# Fitting a nanobody to a mycobacterial oxidoreductase

How can a binder cover exposed nonpolar side chains while satisfying the charged and polar groups beside them? This site on a Mycobacterium oxidoreductase posed that problem, with helices and a short strand placing methionine, leucine and valine among acidic and basic residues.

Target sequence: MIQEVVLTDDRREVAGMLAAKYGNLLTANEILQSPTLLIGTVEQIARQLRANRERYGFTHYTIPQPHVAAFAPVITVLGDLN

Starting nanobody sequence: QVQLQESGGGLVQPGGSLRLSCAASGSDSSIYAMGWYRQTPGNQRELVATIYINGNTNYADSLKGRFTISRENAENTVYLQMNSLKPEDTAIYYCKYAYIDRYNLVIHYWGQGTQVTVSS

This is the structural model for those sequences.
């Protein structure tokens, strides 16, 4: 299950903001390494999802409703690179 | 709707100090960061320092130890203390406010910039 999708050209900035939101339960580095936190450009997120499929066998994803708009371009890139 | 006002720039001799300030006005968000970037002509803006809502900070590696970012908790104002200034620190310094909106889009606001010139 995907917990967050954030489109950004600055992954570390967003990871820092999320670490602050989570009360430092996860560090910024732990957030960037999480397979359920998709943070980055469309291309970075697409690469992460392909790597997660190869490593963990993930083939189906549930996207929380507020994040569906941010995820749409990723779906397009994944379809194009097949 | 966030508006940023920078101040504190100017001309200073090498080895000197300046303190930049940036006051933010407008809507408040529970997930934000404020920081400073700098830019010389013909180059991209580069990170100087960021401070997050919980007080965590991040600095460009080359500037750590000379520059300190801080925030006033009761006001949306951040400061950049710049010590041991060098001619290569000459640049326009921009304040940035970043937050994540309800659709998980990152929104950035930039100040107009304040010139810092380090010259003898």
């Amino acid at each position: 299950m995907i917990q967050e999708v954030v489109l950004t050209d600055d992954r570390r900035e967003v990871a820092g903001m999320l670490a602050a939101k989570y009360g430092n339960l996860l560090t910024a580095n732990e957030i960037l390494q999480s397979p359920t936190l998709l943070i980055g450009t469309v291309e970075q997120i697409a690469r992460q999802l392909r790597a997660n499929r190869e490593r963990y066998g993930f083939t189906h994803y549930t996207i929380p409703q507020p994040h569906v708009a941010a995820f749409a371009p990723v779906i397009t890139v994944l379809g194009d690179l097949n | 709707q966030v508006q940023l006002q920078e101040s504190g720039g100017g001309l200073v001799q090498p080895g000197g100090s300046l303190r930049l300030s940036c006051a933010a006005s407008g809507s408040d968000s529970s997930i934000y960061a404020m920081g400073w970037y700098r830019q010389t002509p013909g180059n991209q803006r580069e990170l100087v320092a960021t401070i997050y809502i919980n007080g965590n900070t991040n600095y460009a590696d080359s500037l750590k130890g000379r520059f300190t970012i801080s925030r006033e908790n009761a006001e949306n104002t951040v400061y950049l203390q710049m010590n041991s200034l060098k001619p290569e620190d000459t640049a326009i310094y921009y304040c940035k406010y970043a937050y994540i909106d309800r659709y998980n889009l990152v929104i950035h606001y930039w100040g107009q910039g304040t010139q810092v010139t380090v010259s003898s």

Residues are numbered sequentially along each chain, without an antibody numbering scheme. All structures and binding effects described here came from computational prediction rather than experiment.

In the starting design, the first current lead, all three binding loops (CDR1, CDR2 and CDR3) converged on target M17. Binder K96 and H108 engaged target E13, while binder N54 and N56 hydrogen-bonded to target N24.

## 1. N54S+K96D+L105I

The predicted binding outlook for N54S+K96D+L105I was strongly negative. The variant could not be placed reliably on the target, so its contacts were unknown. In the lead, binder N54 had touched target A20 and N24, K96 had formed a salt bridge with target E13, and L105 had lacked a stable partner. Turning that salt bridge into two facing acids was a plausible cause, though untested alone. The starting design remained the lead.

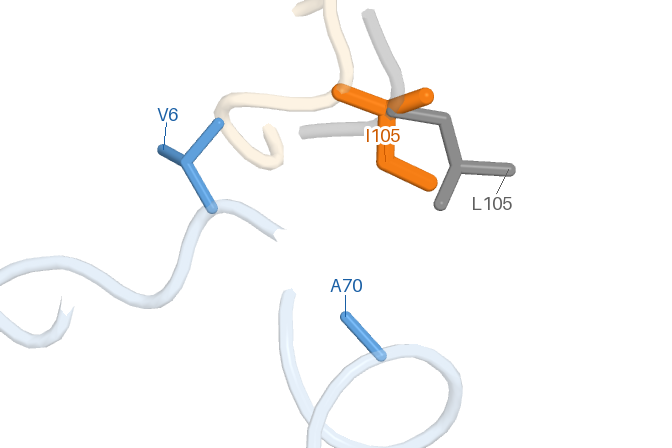
L105I near target V6 and A70, with the variant laid onto the earlier pose (old side chain gray, new orange, target residues blue). Throughout, dashed lines are the polar contacts of just the one model drawn; the description keeps to bonds found in a majority of the models.

## 2. I31R+I100L

Once I31R+I100L was made, the modelled interaction was about as strong as before. In CDR3, L100 kept isoleucine's contacts with target M17 and L18 and added V6. In CDR1, R31 gave up packing against target M17 and K21 and brought a positive charge near that lysine. A gain and a penalty may have cancelled. Neither mutation was kept.

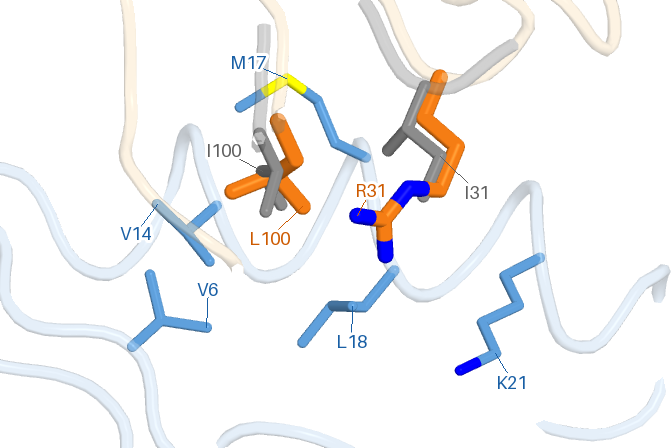
I100L and I31R with target V6, M17, L18 and K21.

## 3. A33F+Y52V+N56G

When A33F+Y52V+N56G was introduced, predicted binding was essentially unchanged. In CDR1, the larger F33 reached target E13 as well as M17. In CDR2, V52 covered target G16 and M17 as tyrosine had. G56 lost its hydrogen bond to target N24, but the backbone of binder N54 formed one, and binder I31 replaced N54 against target A20. These exchanges apparently balanced, and the lead stood.

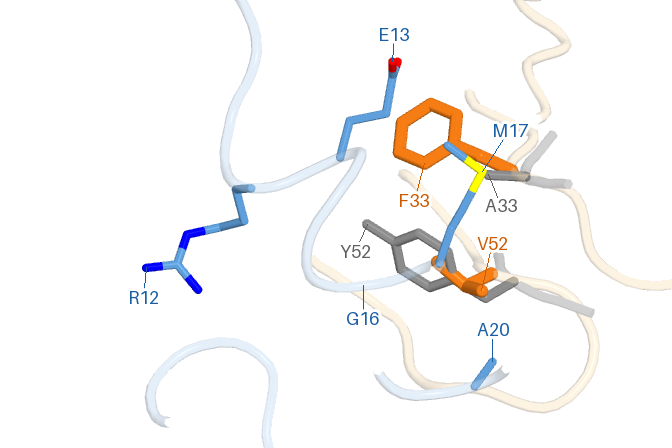
Y52V and A33F with target E13, G16 and M17.

## 4. I31Y+A33L+N104G

With I31Y+A33L+N104G, the complex was predicted to be more stable. Binder Y31 lay against target A20 and K21, leaving M17, while L33 touched both E13 and M17. In CDR3, N104 had contacted target E4, V5, V6 and H67. Glycine traded all of this for a backbone-to-backbone hydrogen bond with target L7.

Binder I100 and L105 also gained packing on target V6 and L7, respectively, and Y52 hydrogen-bonded to the target's E13 backbone. Removing a side chain may have let CDR3 settle against the strand, although the mutations were not separated. This variant became the current lead.

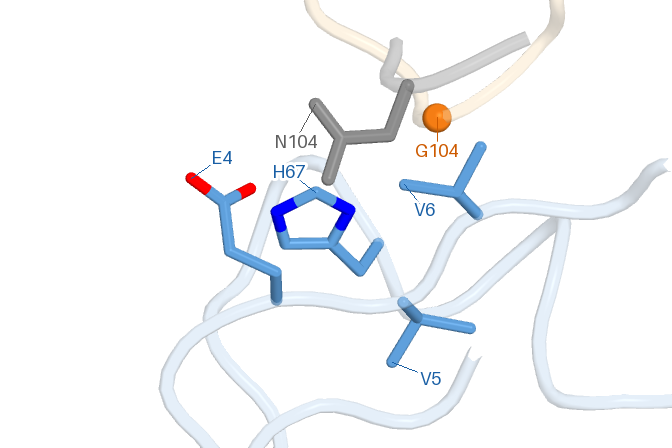
N104G beside target E4, V5, V6 and H67.

## 5. I53S+L105Y

The I53S+L105Y variant's computed grip was tighter than the lead's. Binder position 53 only grazed target A20 with either side chain. Y105, however, kept leucine's contact with target L7 and extended to A70, while binder Y103 came to rest on target P66. A broad aromatic ring spanning strand and helix seemed the likelier explanation. Both mutations were carried forward.

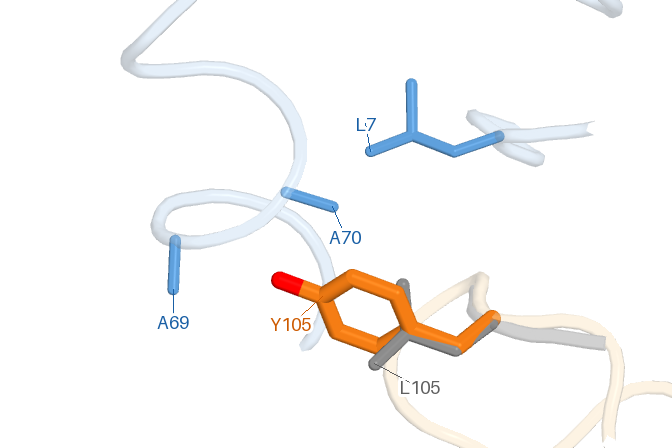
L105Y with target L7, A69 and A70.

## 6. L33A+N54D+Y99H

With L33A+N54D+Y99H in place, predicted binding stayed level. Binder A33 retained target M17 but lost E13, and Y52 lost its backbone hydrogen bond. D54 reproduced asparagine's packing on target A20 and hydrogen bond to N24, which binder N56 also engaged. Binder position 99 remained marginal to target M17. The losses appeared tolerable, and the lead was retained.

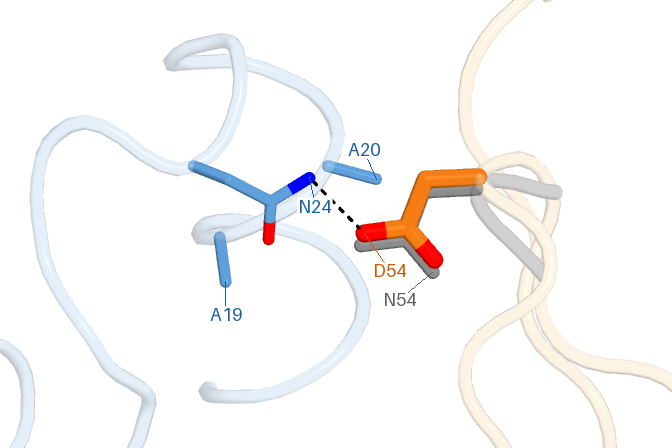
N54D beside target A20 and N24.

## 7. G104N+Y105R+H108S

For G104N+Y105R+H108S, the computed outlook was negative. Binder N104 recovered its original contacts but forfeited the backbone bond to target L7. R105 lost tyrosine's packing on target L7 and A70, and S108 lost the hydrogen bond to target E13. Binder I100 and Y103 also left target V6 and P66. Polar contacts apparently could not replace the close fit of CDR3, and the variant was dropped.

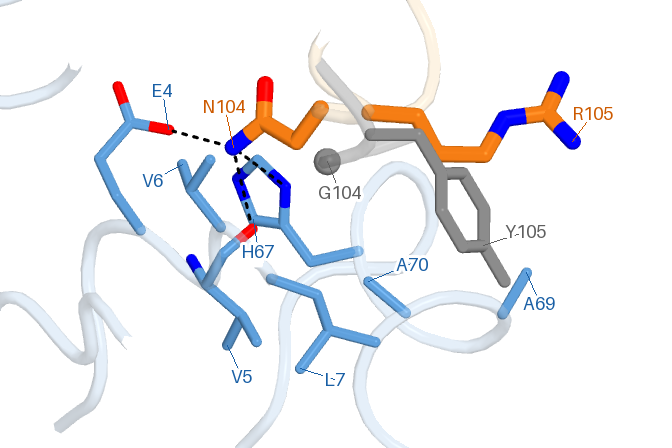
G104N and Y105R with target E4, V6, L7, H67 and A70.

## 8. N54D+H108S

Once N54D+H108S was made, the predicted interaction matched the lead's. Binder D54 again preserved the contacts with target A20 and N24, and N56 bonded to N24. S108 again lost target E13. That hydrogen bond therefore looked dispensable, pointing to positions 104 and 105 as the trouble in variant 7. The lead did not change.

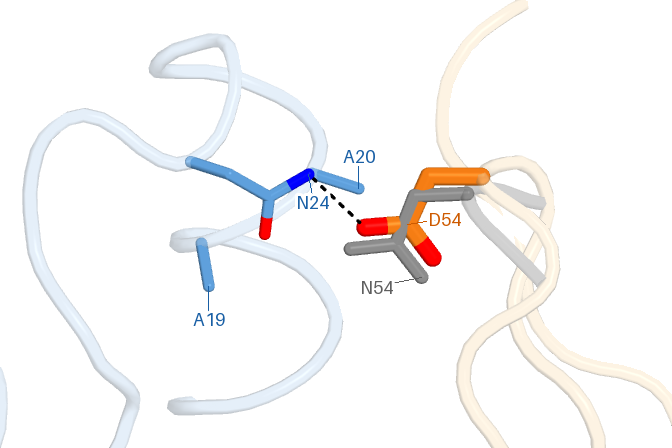
N54D with target A19, A20 and N24.

## 9. Y31Q+Y99W

Introducing Y31Q+Y99W left modelled binding essentially unchanged. Binder Q31 held target K21 but released A20, suggesting that a ring was optional there. W99, despite its size, only brushed target M17, as tyrosine had. Neither mutation was adopted.

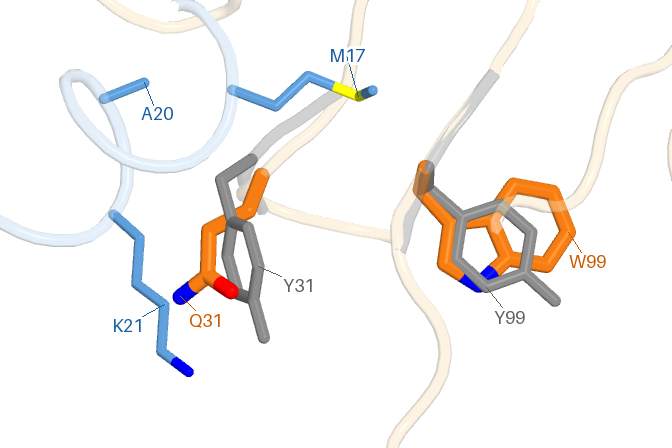
Y31Q and Y99W near target M17, A20 and K21.

## 10. Y52Q+Y105L

With Y52Q+Y105L, the complex was expected to be less stable. Binder Q52 still covered target G16 and M17 but lacked the hydrogen bond to the E13 backbone. L105 retained target L7 but fell short of A70. Since variant 6 had lost the same hydrogen bond without evident cost, the smaller side chain at 105 was the stronger suspect. The lead kept both tyrosines.

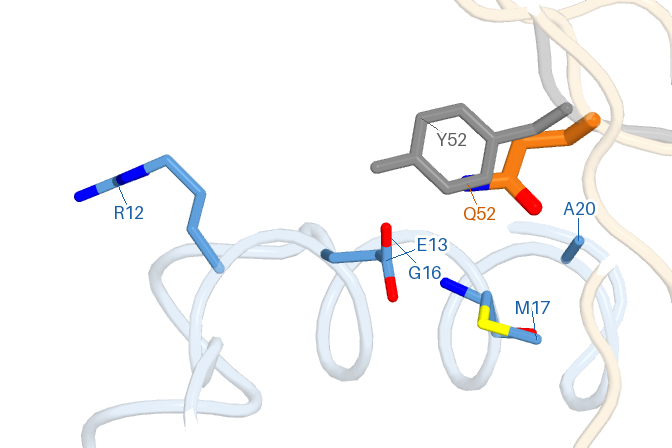
Y52Q with target E13, G16 and M17.

## 11. Y52T+Y105I

The Y52T+Y105I variant's predicted grip was looser. Binder T52 touched target A20 instead of E13, G16 and M17, while I105 lost target A70 and scarcely reached L7. Short, branched side chains evidently covered less here than the rings had, and a hydrogen bond from binder N56 to target N24 did not compensate. The variant was set aside.

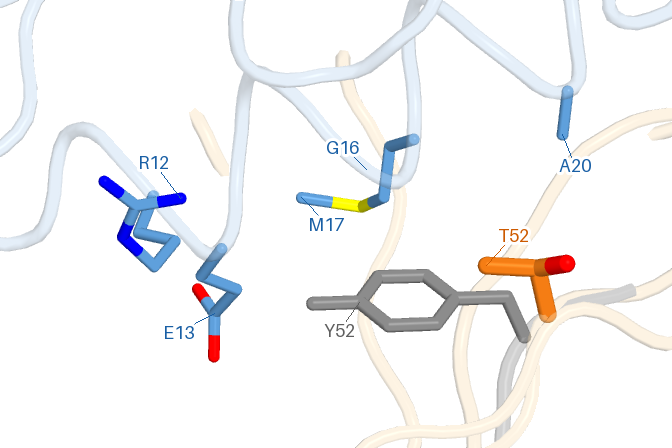
Y52T with target E13, G16, M17 and A20.

## 12. Y31V+Y32N+Y105R

With Y31V+Y32N+Y105R in place, computed binding fell. Binder V31 lost target A20 and K21, while position 32 stayed at the fringe of target M17. R105 again found no lasting partner, and binder Y103 again left target P66. Lost packing in both CDR1 and CDR3 could have contributed, so the lead stood.

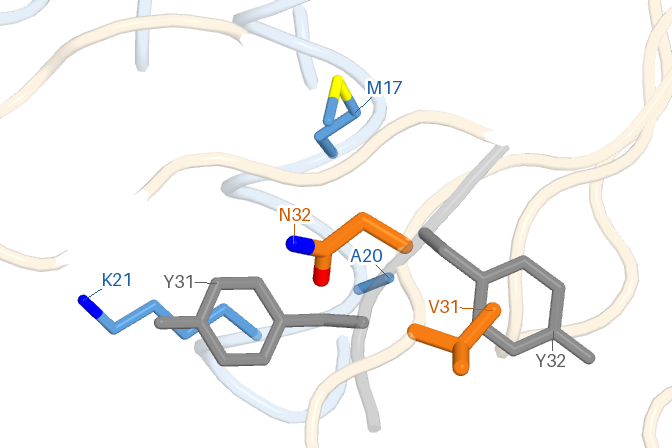
Y31V and Y32N near target M17, A20 and K21.

## 13. L33F+Y103R+G104Y

The predicted outlook for L33F+Y103R+G104Y was strongly negative. Binder F33 matched leucine's contacts with target E13 and M17. R103 lost target P66 and merely skimmed A70. Y104 kept the backbone bond to target L7 and added packing on P66 and H67. The contacts alone did not explain so large a decline, although replacing flexible glycine may have strained the loop. Nothing was carried forward.

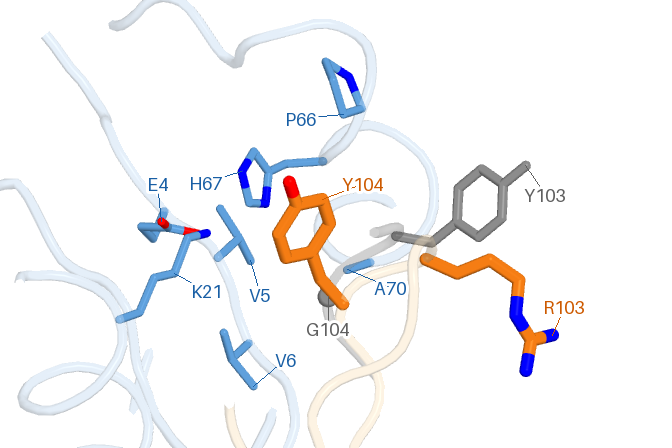
G104Y and Y103R with target P66, H67 and A70.

## 14. Y31V+Y32V+G104I

Once Y31V+Y32V+G104I was made, the modelled interaction was severely undermined. Binder V31 touched target M17 and K21 rather than A20 and K21, and V32 lost its faint contact with M17. I104 kept the bond to target L7 and packed against V5, H67 and A70.

However, binder Y103 and Y105 lost target P66 and A70, and Y52 lost its backbone hydrogen bond. Bulk at 104 seemed to gain contacts at its neighbors' expense. The lead was retained.

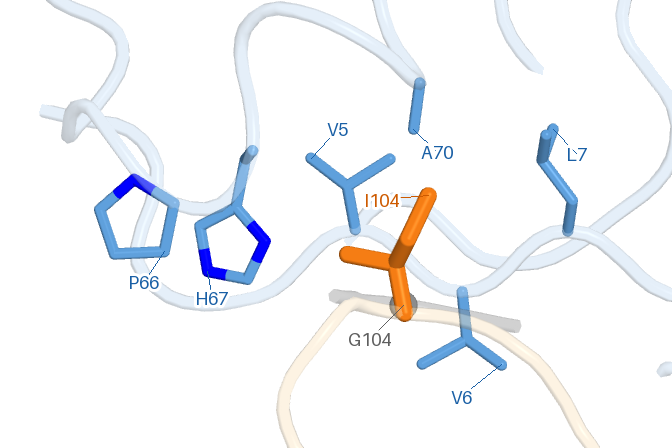
G104I with target V5, L7, H67 and A70.

## 15. Y31N+Y105Q

When Y31N+Y105Q was introduced, predicted binding weakened. Binder N31 kept only target K21, like the tolerated glutamine of variant 9. Q105 lost target A70 and most of its contact with L7, and binder Y103 slipped off target P66. An amide was probably a poor replacement for a ring on this nonpolar patch. The lead stayed as it was.

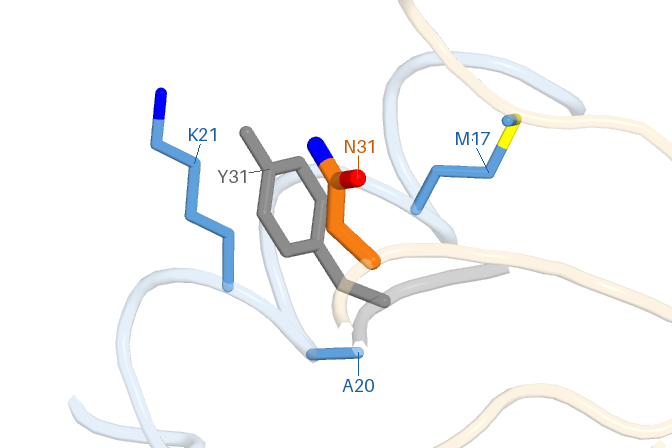
Y31N near target M17, A20 and K21.

## 16. D28I+L33R+N54D

With D28I+L33R+N54D, the complex was computed to be more stable. Binder R33 preserved leucine's packing on target E13 and M17 and added salt bridges to D10 and E13. Arginine suited this spot chemically, offering a hydrocarbon stem for the methionine and a positive tip for the acids.

Binder position 28 had no stable contact before or after, and D54 kept target A20 and N24, as in earlier neutral variants. L33R was thus the likeliest contributor, though not isolated. All three mutations entered the current lead.

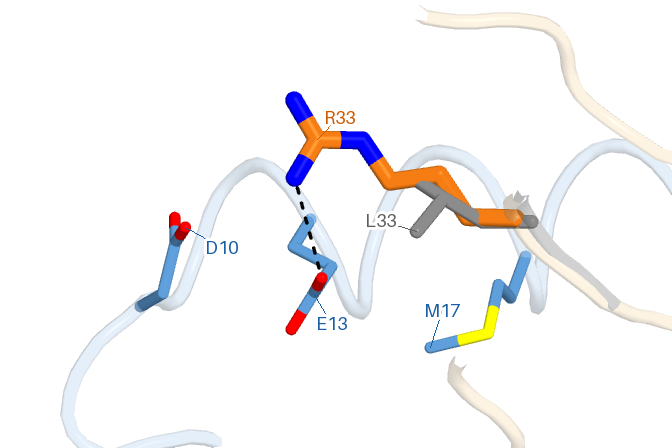
L33R with target D10, E13 and M17.

## 17. D54N+Y103R+V106S

The D54N+Y103R+V106S variant's expected grip was looser. Binder N54 kept the same partners, whereas R103 exchanged firm packing on target P66 for glancing contacts nearby. In CDR3, V106 had lightly touched the target's strand and helix; serine packed on T8 and formed a backbone bond with L7. Binder I100 and H108 also gained packing on target V14 and E13. Losing the ring at 103 may have outweighed these gains, but the contacts left the cause uncertain. The variant was not kept.

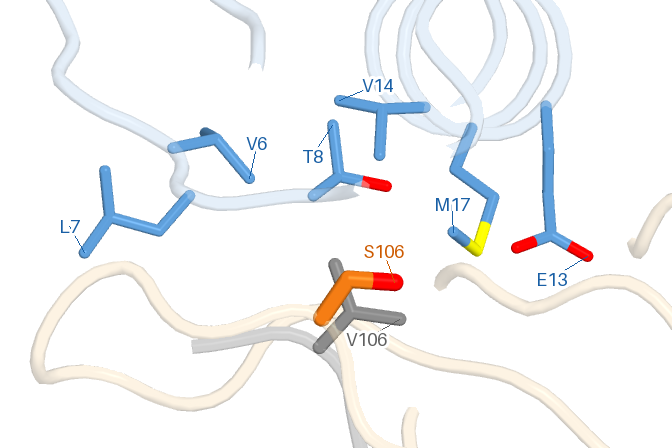
V106S with target L7, T8, E13 and V14.

## The resulting design

Variant 16 was the best overall, differing from the start by D28I+I31Y+A33R+I53S+N54D+N104G+L105Y. It was predicted to bind far better than the start, with moderate confidence in the modelled interface.

Final sequence: QVQLQESGGGLVQPGGSLRLSCAASGSISSYYRMGWYRQTPGNQRELVATIYSDGNTNYADSLKGRFTISRENAENTVYLQMNSLKPEDTAIYYCKYAYIDRYGYVIHYWGQGTQVTVSS

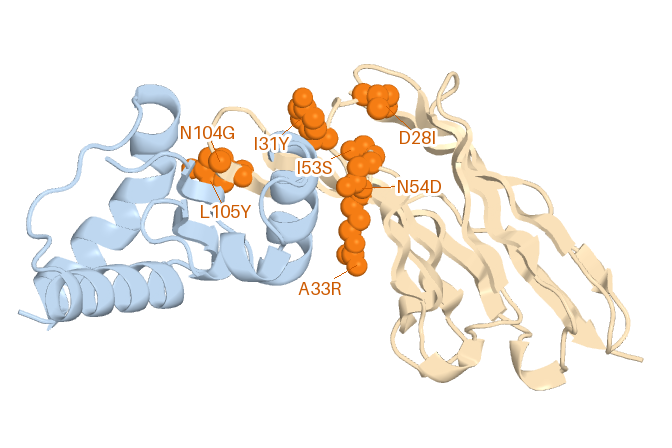
The whole final complex, with the target pale blue, the binder pale orange and side chains that differ from the start as orange spheres.

## What this target wants

The predictions favored nonpolar cover for target M17, supplied by binder Y52, I100 and the stem of R33. They also favored positive side chains at binder 33 and 96, facing the acidic patch of target D10 and E13. Along the strand and adjacent helix, they favored glycine at binder 104, bonded to the target's L7 backbone and flanked by tyrosines: Y103 on target P66 and Y105 across target L7 and A70.

Binder 31 tolerated tyrosine or glutamine beside target K21, and 54 accepted asparagine or aspartate beside target N24. Binder 99 and 108 appeared to matter little.

Although mutations were always tested in combination, the predictions argued against an acid at binder 96, arginine at 103, bulk at 104 and any of the nonaromatic replacements tried for Y105. Extra contacts did not by themselves improve predicted binding, especially when neighboring residues lost theirs.